The target was Protein MON2 homolog from Obtectomera, possibly a single domain of it, with the sequence: MSALSAMLSRVFESSKNLDNVALHHLIDALCKLSNEAMELAYSNREPSLFAVAKLLETGLANMHRIEVMWRPITNHLLEVCQHPHIRMREWGVEAITYLVQAAFQYHHNNPHLVTEVCMNYVI

The starting binder was a 125-residue nanobody (VHH), with the sequence: EVQLVESGGGLVQPGGSLRLSCAASGFLSGNGSAAWFRQAPGKEREGVSGIYTGDGSTYYADSVKGRFTISSDNAKNTVYLQMNSLRPEDTAVYYCARSLLRLANPLREEEFSYWGKGTLVTVSS

Co-folded model of the target and the binder:
């Protein structure tokens, strides 16, 4: 089995135990890795799925504090959705779609919380 | 938390059949990738079959085409590998793997985030 990939997934599942500051540092690091993948895709080199996948996994692990992690994760994923490389756009859309579905499922008793967070507009 | 549990392995004679199951828990419905990998004694692990669970598109290694069939039951969150016309060289530990996203190549192990512990398949005369 790919022991490294499995170990990394368990690390990002454990992100639920980080304080808010450490969580934001993790998300920022993943966004930087994702920017590297997008730079490769701009030059028609094969981009890596890794950062987008781990941003999604980090979001899923932190649904209990959705207002903390939602903006930094989804703002970046929306950037991914607009990338000229078709593979990057597909991953961005899939990741956001999954994340939104999971948020409504997790917060089914308070869907207005999800709606407010998802409709987080620039003022 | 995502967990994958394989079942259905065992001992079978050449020409026989087995059906492997991979039940996932903690997995939401949606697009994604699942695959079976195998590792025979003394060999590198290899991709056997993959499926995109959203549209059902399937992929097979050349060595198993026509003999193995991958399928999914999204309602049960379970992926299957039907193995027919088994040969001694199919003897291996079979691993189920899943990704939340549609992978570029569902037969490349580096792209999968979630793995089962494996189930042993022995094909002996």
């Amino acid at each position: 089995m790919s022991a490294l990939s499995a170990m990394l997934s368990r690390v990002f599942e454990s992100s639920k135990n980080l304080d808010n500051v450490a969580l934001h540092h993790l998300i920022d690091a993943l966004c930087k890795l994702s920017n590297e993948a997008m730079e490769l895709a701009y030059s028609n080199r094969e981009p890596s799925l890794f950062a987008v996948a781990k941003l999604l996994e980090t979001g899923l692990a932190n649904m209990h504090r959705i207002e903390v992690m939602w903006r930094p994760i989804t703002n970046h994923l929306l950037e991914v959705c607009q990338h000229p490389h078709i593979r990057m756009r597909e991953w961005g859309v899939e990741a956001i779609t999954y994340l939104v579905q999971a948020a409504f499922q997790y917060h089914h008793n308070n869907p207005h919380l999800v709606t407010e967070v998802c409709m987080n507009y620039v003022i | 938390e995502v967990q994958l549990v394989e079942s259905g392995g065992g001992l079978v004679q050449p020409g026989g059949s087995l059906r492997l199951s991979c039940a996932a828990s903690g997995f939401l419905s949606g697009n994604g990738s699942a695959a079976w990998f195998r590792q025979a004694p003394g060999k590198e692990r290899e991709g056997v079959s993959g499926i995109y669970t959203g549209d059902g598109s399937t992929y097979y290694a050349d060595s198993v085409k026509g003999r193995f069939t991958i399928s999914s039951d999204n309602a049960k969150n379970t992926v299957y590998l039907q193995m027919n016309s088994l040969r001694p060289e199919d003897t291996a530990v079979y691993y189920c793997a899943r990704s939340l996203l549609r992978l570029a190549n569902p037969l490349r192990e580096e792209e999968f985030s979630y793995w089962g512990k494996g189930t042993l398949v022995t094909v002996s005369s």

Residues are numbered sequentially along each chain, not by an antibody scheme. The site was largely helical, and the binder reached it mainly through CDR3. Binder L100 and L101 lay on a mostly nonpolar patch that included target A53, L56, A95 and Y98, flanked by hydrogen bonds to target W91 and E94 and to K54 and E57. Every effect on binding described here comes from computation rather than experiment, as does every structure.

## Step 1: L101R/R102Q

In CDR3, binder L101 rested against target A53, L56, E94 and A95, while the backbone of R102 hydrogen-bonded to target W91 and E94. With both swapped, predicted binding was far weaker, and the starting sequence remained the working design. The variant could not be placed reliably on the target. Burying a charged arginine among nonpolar side chains was a likely cause, although R102Q may have contributed.

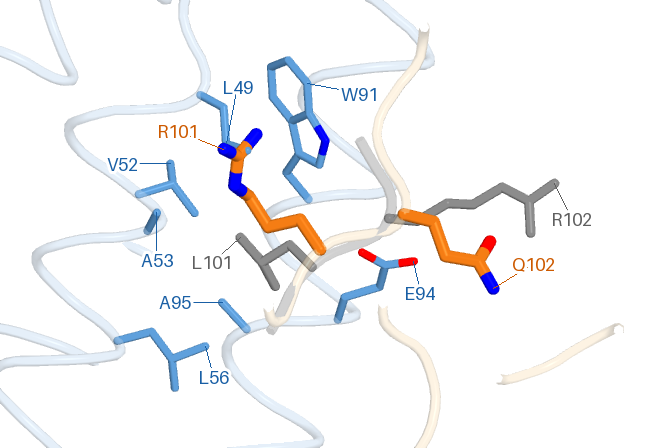
L101R/R102Q is laid onto the earlier pose, with old side chains in gray, new ones in orange and target residues, including A53, L56 and E94, in blue. The close-ups each come from a single predicted structure, whose polar contacts are dashed; only those that persist from model to model count as bonds in the text.

## Step 2: S113Y/Y114T

At the end of CDR3, binder S113 hydrogen-bonded to target K54 and E57 and, through its backbone, to S9. Binder Y114 leaned on target E57. The modelled interface deteriorated sharply, and the pair was dropped. No dependable pose emerged. Tyrosine may have been too long for serine's close polar contacts, and threonine too short to replace the neighbouring ring.

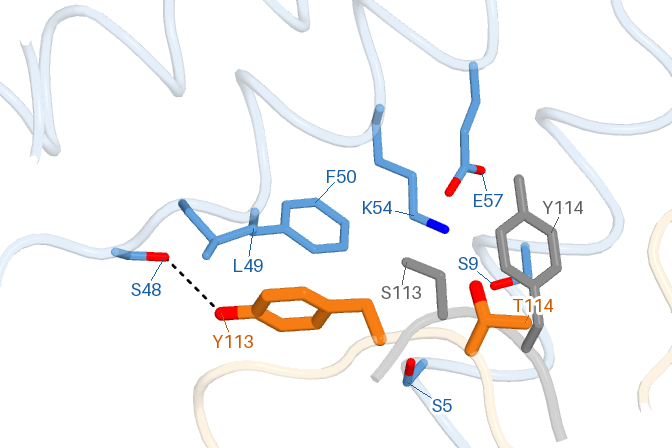
S113Y/Y114T is shown near target S9, K54 and E57.

## Step 3: L103I/F112Y/Y114M

Three CDR3 residues changed: L103, which touched target L49; F112, whose backbone bonded to target S5; and Y114, beside target E57. The swaps were predicted to weaken binding greatly and were not kept. Again the binder's placement was uncertain. Loss of the Y114 ring was shared with the previous step, which suggested a role for it without isolating one.

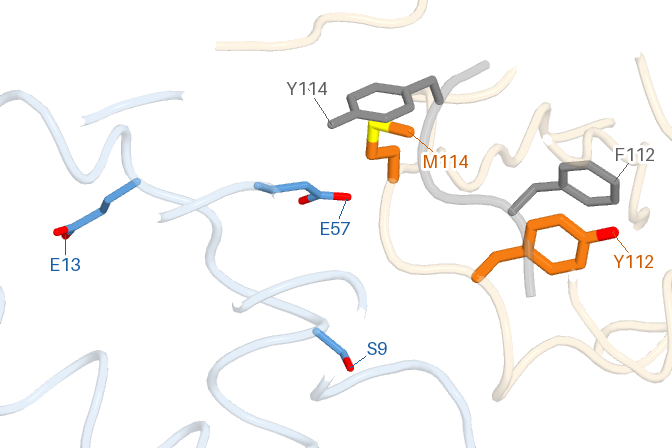
F112Y and Y114M appear with target S9, E13 and E57.

## Step 4: N31Q/S99F

Neither binder N31 in CDR1 nor S99 in CDR3 had a consistent contact with the target. Predicted binding was stronger after the swaps, and the variant became the working design.

Binder Q31 reached target Y98 and hydrogen-bonded to Q101, while F99 covered target L49 and A53. Elsewhere, binder Y52 gained a bond to target E94, L103 drew back from target L49, and S113 lost its bond to target K54. Both longer side chains probably filled unused space, but their contributions could not be separated.

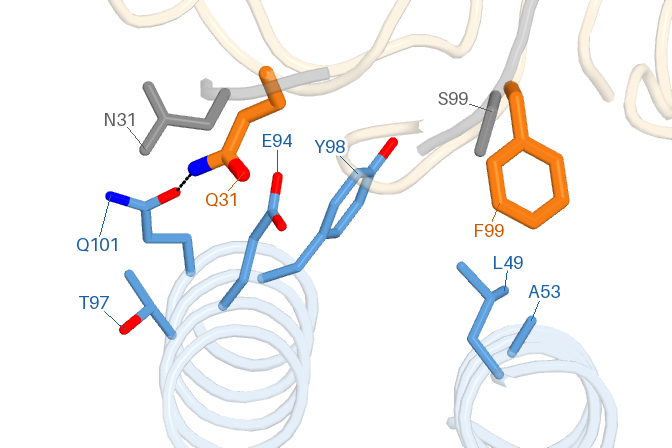
N31Q/S99F is shown with target L49, A53, Y98 and Q101.

## Step 5: L103Y/E109P

In CDR3, L103 now only grazed target L49, and E109 lay against target S2. This pair left predicted binding much weaker and was discarded.

Binder Y103 met target R87, E90 and W91, with a hydrogen bond to E90, while P109 just brushed target S5. The whole binder shifted, however, and the recently gained contacts of Q31 and Y52 disappeared. The bulky tyrosine or the backbone constraint of proline may have forced that movement.

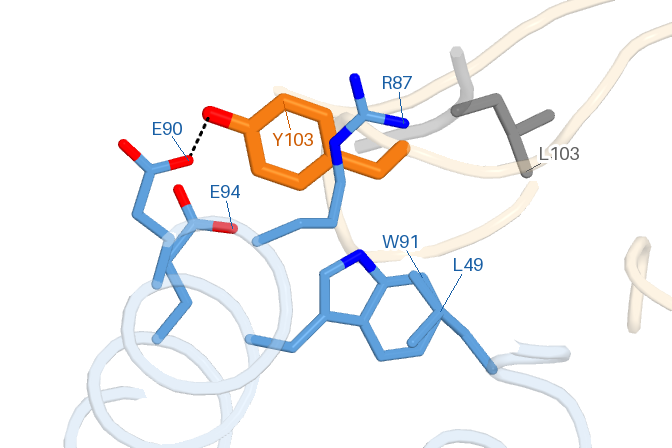
L103Y is drawn beside target R87, E90 and W91.

## Step 6: F27I/R102S/L103A

Binder F27 in CDR1 made marginal contact with target Y98, as L103 did with target L49. Binder R102 held target W91 and E94 through its backbone alone. The modelled interface improved, and all three swaps were carried forward.

Binder S102 kept the backbone bonds and added a side-chain hydrogen bond to target E94, which lost its bond to binder Y52. On the binder, I27 stayed peripheral and A103 had no persistent contact. Smaller residues plausibly let this part of CDR3 settle against the target, with the serine hydroxyl suiting the nearby carboxylate.

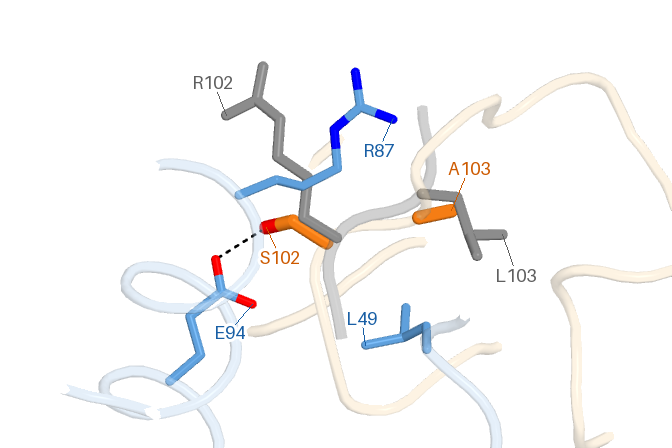
R102S and L103A are shown with target L49, R87 and E94.

## Step 7: Q31Y/F99V/A104M

Binder Q31 engaged target Y98 and Q101, F99 covered target L49 and A53, and A104 in CDR3 scarcely reached target R87 and W91. Together the swaps were predicted to strengthen binding, and they entered the working design.

Binder M104 extended across target E46, P47, R87 and W91. Binder Y31 retained the bond to target Q101 and lay against T97, Y98 and Q101. V99 gave up most of phenylalanine's contact, while binder L101 traded target L56 for V52 and W91, and the S102 backbone gained a bond to target R87. The flexible methionine and broad tyrosine ring probably made up for the packing lost at position 99.

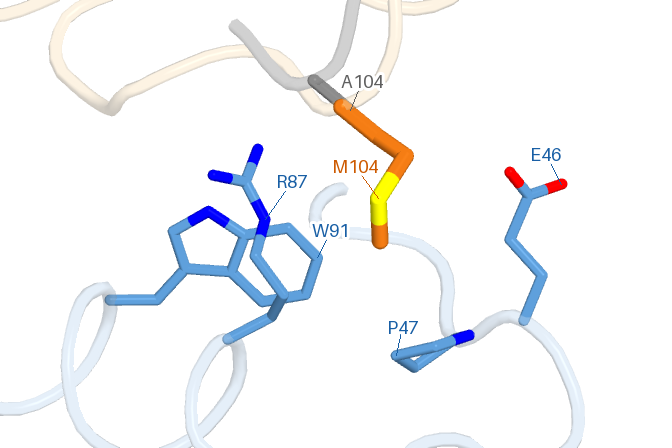
A104M is drawn among target E46, P47, R87 and W91.

## Step 8: G54R/F112M

Binder G54 in CDR2 had no lasting target contact, and by now neither did F112. Predicted binding became stronger, so both swaps were retained. Neither new residue engaged the target steadily. Binder S113 regained its bond to target K54 and M104 lost contact with target P47, but these changes did not clearly explain the gain.

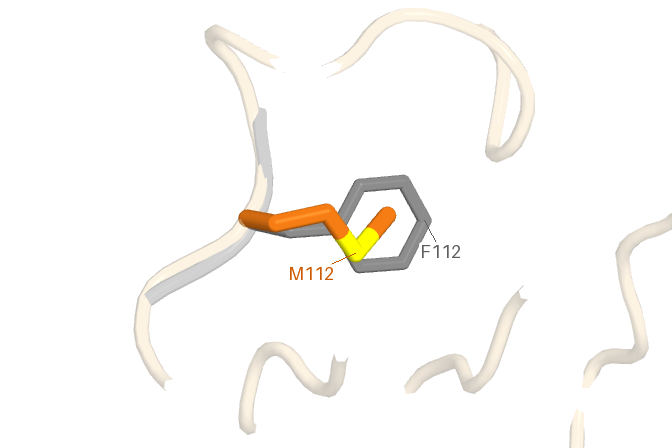
F112M is shown with no target residue close enough to be drawn.

## Step 9: L100F/A103E

Binder L100 sat against target L56 and Y98, and the A103 backbone by now bonded to target R87. The modelled interface deteriorated severely, leaving the working design unchanged.

Binder F100 added target L60 to its contacts, and E103 formed a salt bridge with target R87 and touched W91. These apparently useful contacts did not account for the result. One possibility was that the larger side chains strained the fit of the loop.

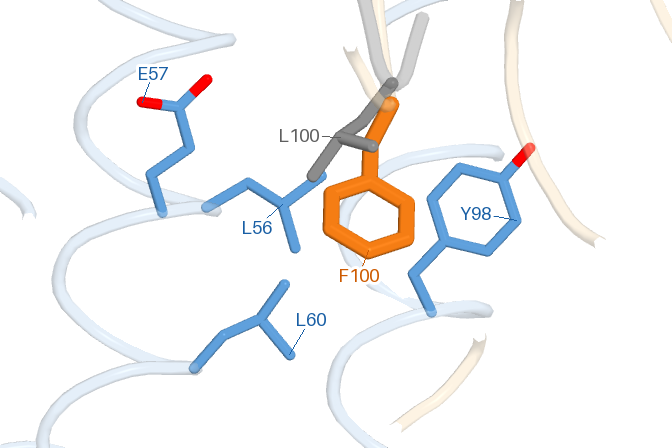
L100F appears with target L56, E57, L60 and Y98.

## Step 10: L101F/S113D/Y114Q

Binder L101 was nestled among target V52, A53, W91, E94 and A95. Binder S113 bonded to target K54 and E57, and Y114 rested on that same glutamate. Predicted binding was far weaker, and the swaps were set aside. No reliable bound arrangement was found. Phenylalanine may have crowded the leucine's niche, aspartate may have repelled target E57, and the Y114 ring was once more absent.

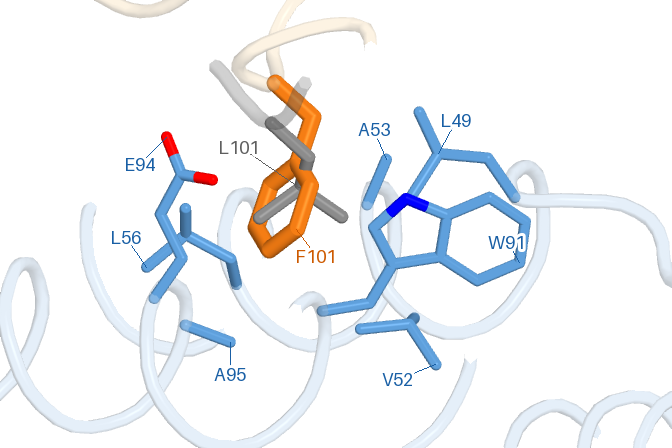
L101F is shown among target V52, A53, W91, E94 and A95.

## Step 11: I27Y/L28M/R108Y

In CDR1, I27 skimmed target Y98, while L28 bonded to it through the backbone and lay against target Y98, Q101 and A102. In CDR3, R108 formed a salt bridge with target E46. The combination was predicted to weaken binding markedly and was not adopted.

Binder Y108 made no steady contact, M28 no longer reached target A102, and Y27 remained marginal. Losing the charge pair and some CDR1 packing probably outweighed new contacts elsewhere with target L49 and L56.

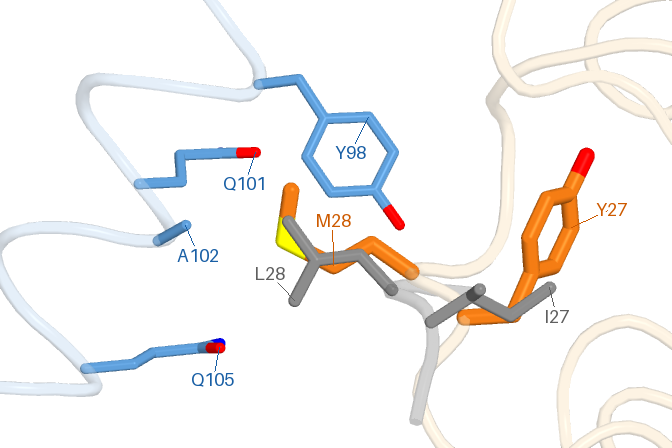
I27Y and L28M are drawn with target Y98, Q101, A102 and Q105.

## Step 12: V99Y/S102K

Binder V99 lightly touched target L49 and A53. Binder S102 made backbone bonds to target R87, W91 and E94, plus its hydroxyl bond to E94. A large deterioration of the modelled interface followed, and the working design stood.

Binder Y99 packed more fully, but K102 lost both the side-chain bond to target E94 and the backbone bond to R87. The binder's R108 salt bridge and Y114 contact also vanished, although G32 and Y52 picked up target E94. Since an aromatic residue had been tolerated at position 99, the lysine was the likelier cause.

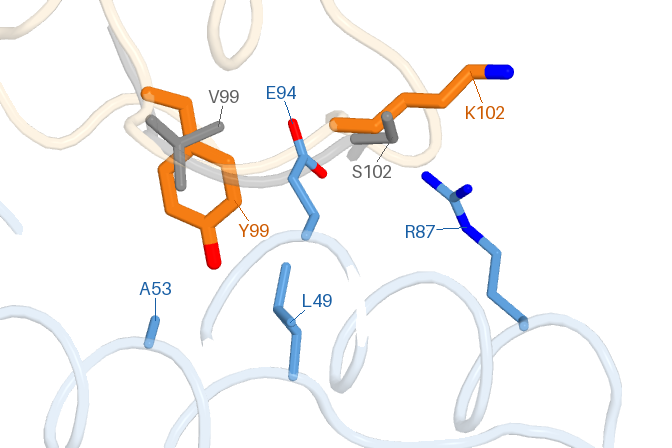
V99Y/S102K is shown with target L49, A53, R87 and E94.

## Step 13: S102Q/E111F

Binder S102, with its network of hydrogen bonds, was swapped along with E111, a CDR3 residue at the edge of target L49. Predicted binding was much weaker, and neither swap was kept. Binder F111 settled onto target L49, and L101 gained target L49 and L56, but Q102 lacked the same bonds that lysine had lost. Extra nonpolar contact apparently did not replace them.

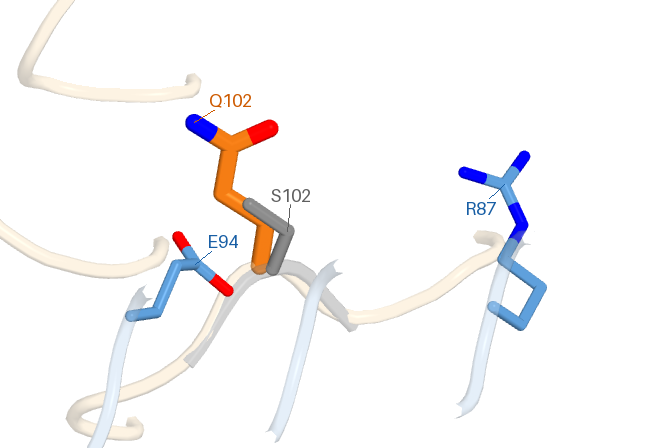
S102Q is drawn beside target R87 and E94.

## Step 14: L28P/Y31S/S102R

Binder L28 and Y31 together covered target T97, Y98, Q101 and A102, while S102 bonded to target R87, W91 and E94. The swaps were predicted to weaken binding and were dropped.

Binder P28 touched target L60 and Y98 but lost the backbone bond, consistent with proline's lack of an amide hydrogen. Binder S31 retained only target Y98, and R102 brought a positive charge close to target R87. Each change could have contributed, though the contacts did not explain why the decline was smaller than in the previous two steps.

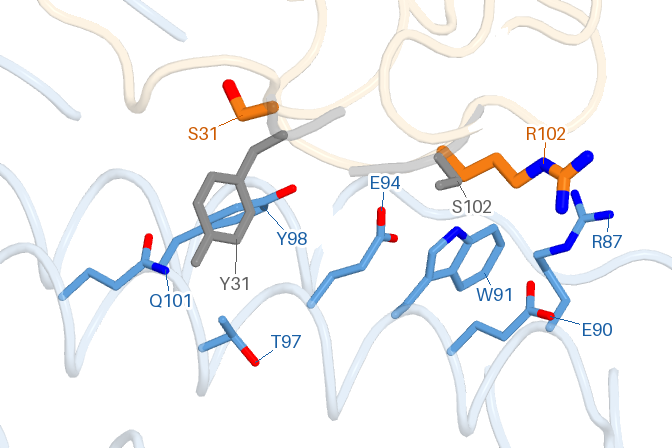
Y31S and S102R appear with target R87, E94, Y98 and Q101.

## Step 15: L28T/A103L

Binder L28 lay against target Y98, Q101 and A102, and A103 offered its backbone to target R87. The modelled interface deteriorated greatly, so the working design was retained.

Binder T28 gained a hydrogen bond to target Q105 but lost A102. Binder L103 reached target L49 and no longer bonded to R87. Reduced nonpolar coverage in CDR1, added bulk in CDR3, or both may have been responsible.

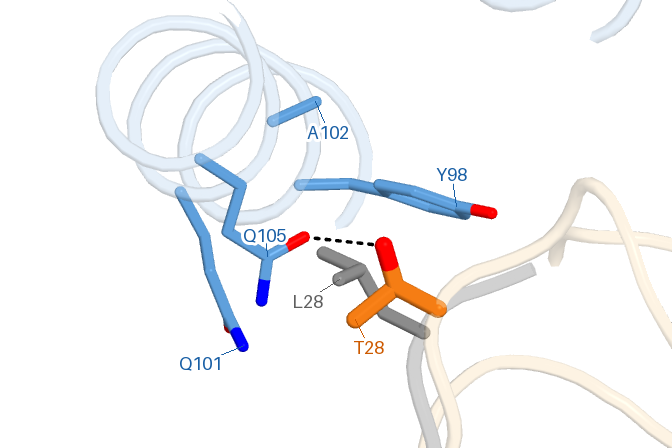
L28T is shown with target Y98, Q101, A102 and Q105.

## The resulting design

The best design was that of step 8, with predicted binding far stronger than at the start and a confidently modelled interface. It carried F27I/N31Y/G54R/S99V/R102S/L103A/A104M/F112M.

Its sequence was: EVQLVESGGGLVQPGGSLRLSCAASGILSGYGSAAWFRQAPGKEREGVSGIYTRDGSTYYADSVKGRFTISSDNAKNTVYLQMNSLRPEDTAVYYCARVLLSAMNPLREEEMSYWGKGTLVTVSS

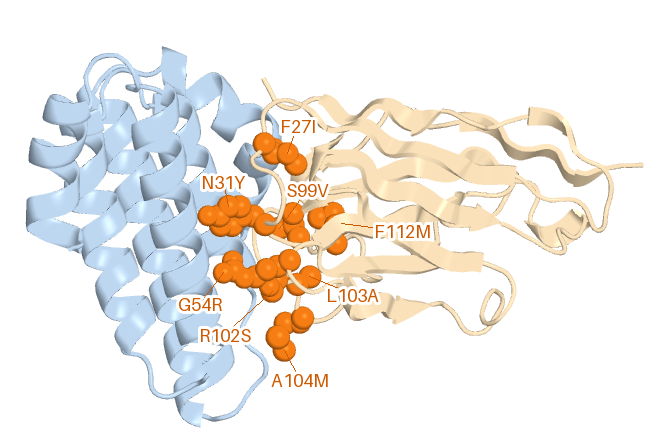
The whole complex is shown with the target in pale blue, the binder in pale orange and side chains that differ from the start as orange spheres.

Because swaps always came in groups, preferences at single positions remain inferences. The predictions favored a CDR3 with leucines at 100 and 101 on the target's nonpolar patch, followed by a small hydrogen-bonding serine at 102 and a compact alanine at 103, whose backbones together engaged target R87, W91 and E94. They also favored a long nonpolar methionine at binder 104 over target W91, a positive residue at 108 opposite target E46, and serine and tyrosine at 113 and 114 beside target K54 and E57. In CDR1, leucine at 28 and tyrosine at 31 best covered the target helix around Y98 and Q101.

The predictions disfavored variants with charge or an aromatic ring at binder 101, larger side chains at 100, 102 or 103, or replacements for L28, R108, S113 or Y114. Added contacts generally did not improve predicted binding when they came at the cost of the backbone hydrogen bonds or the CDR1 packing.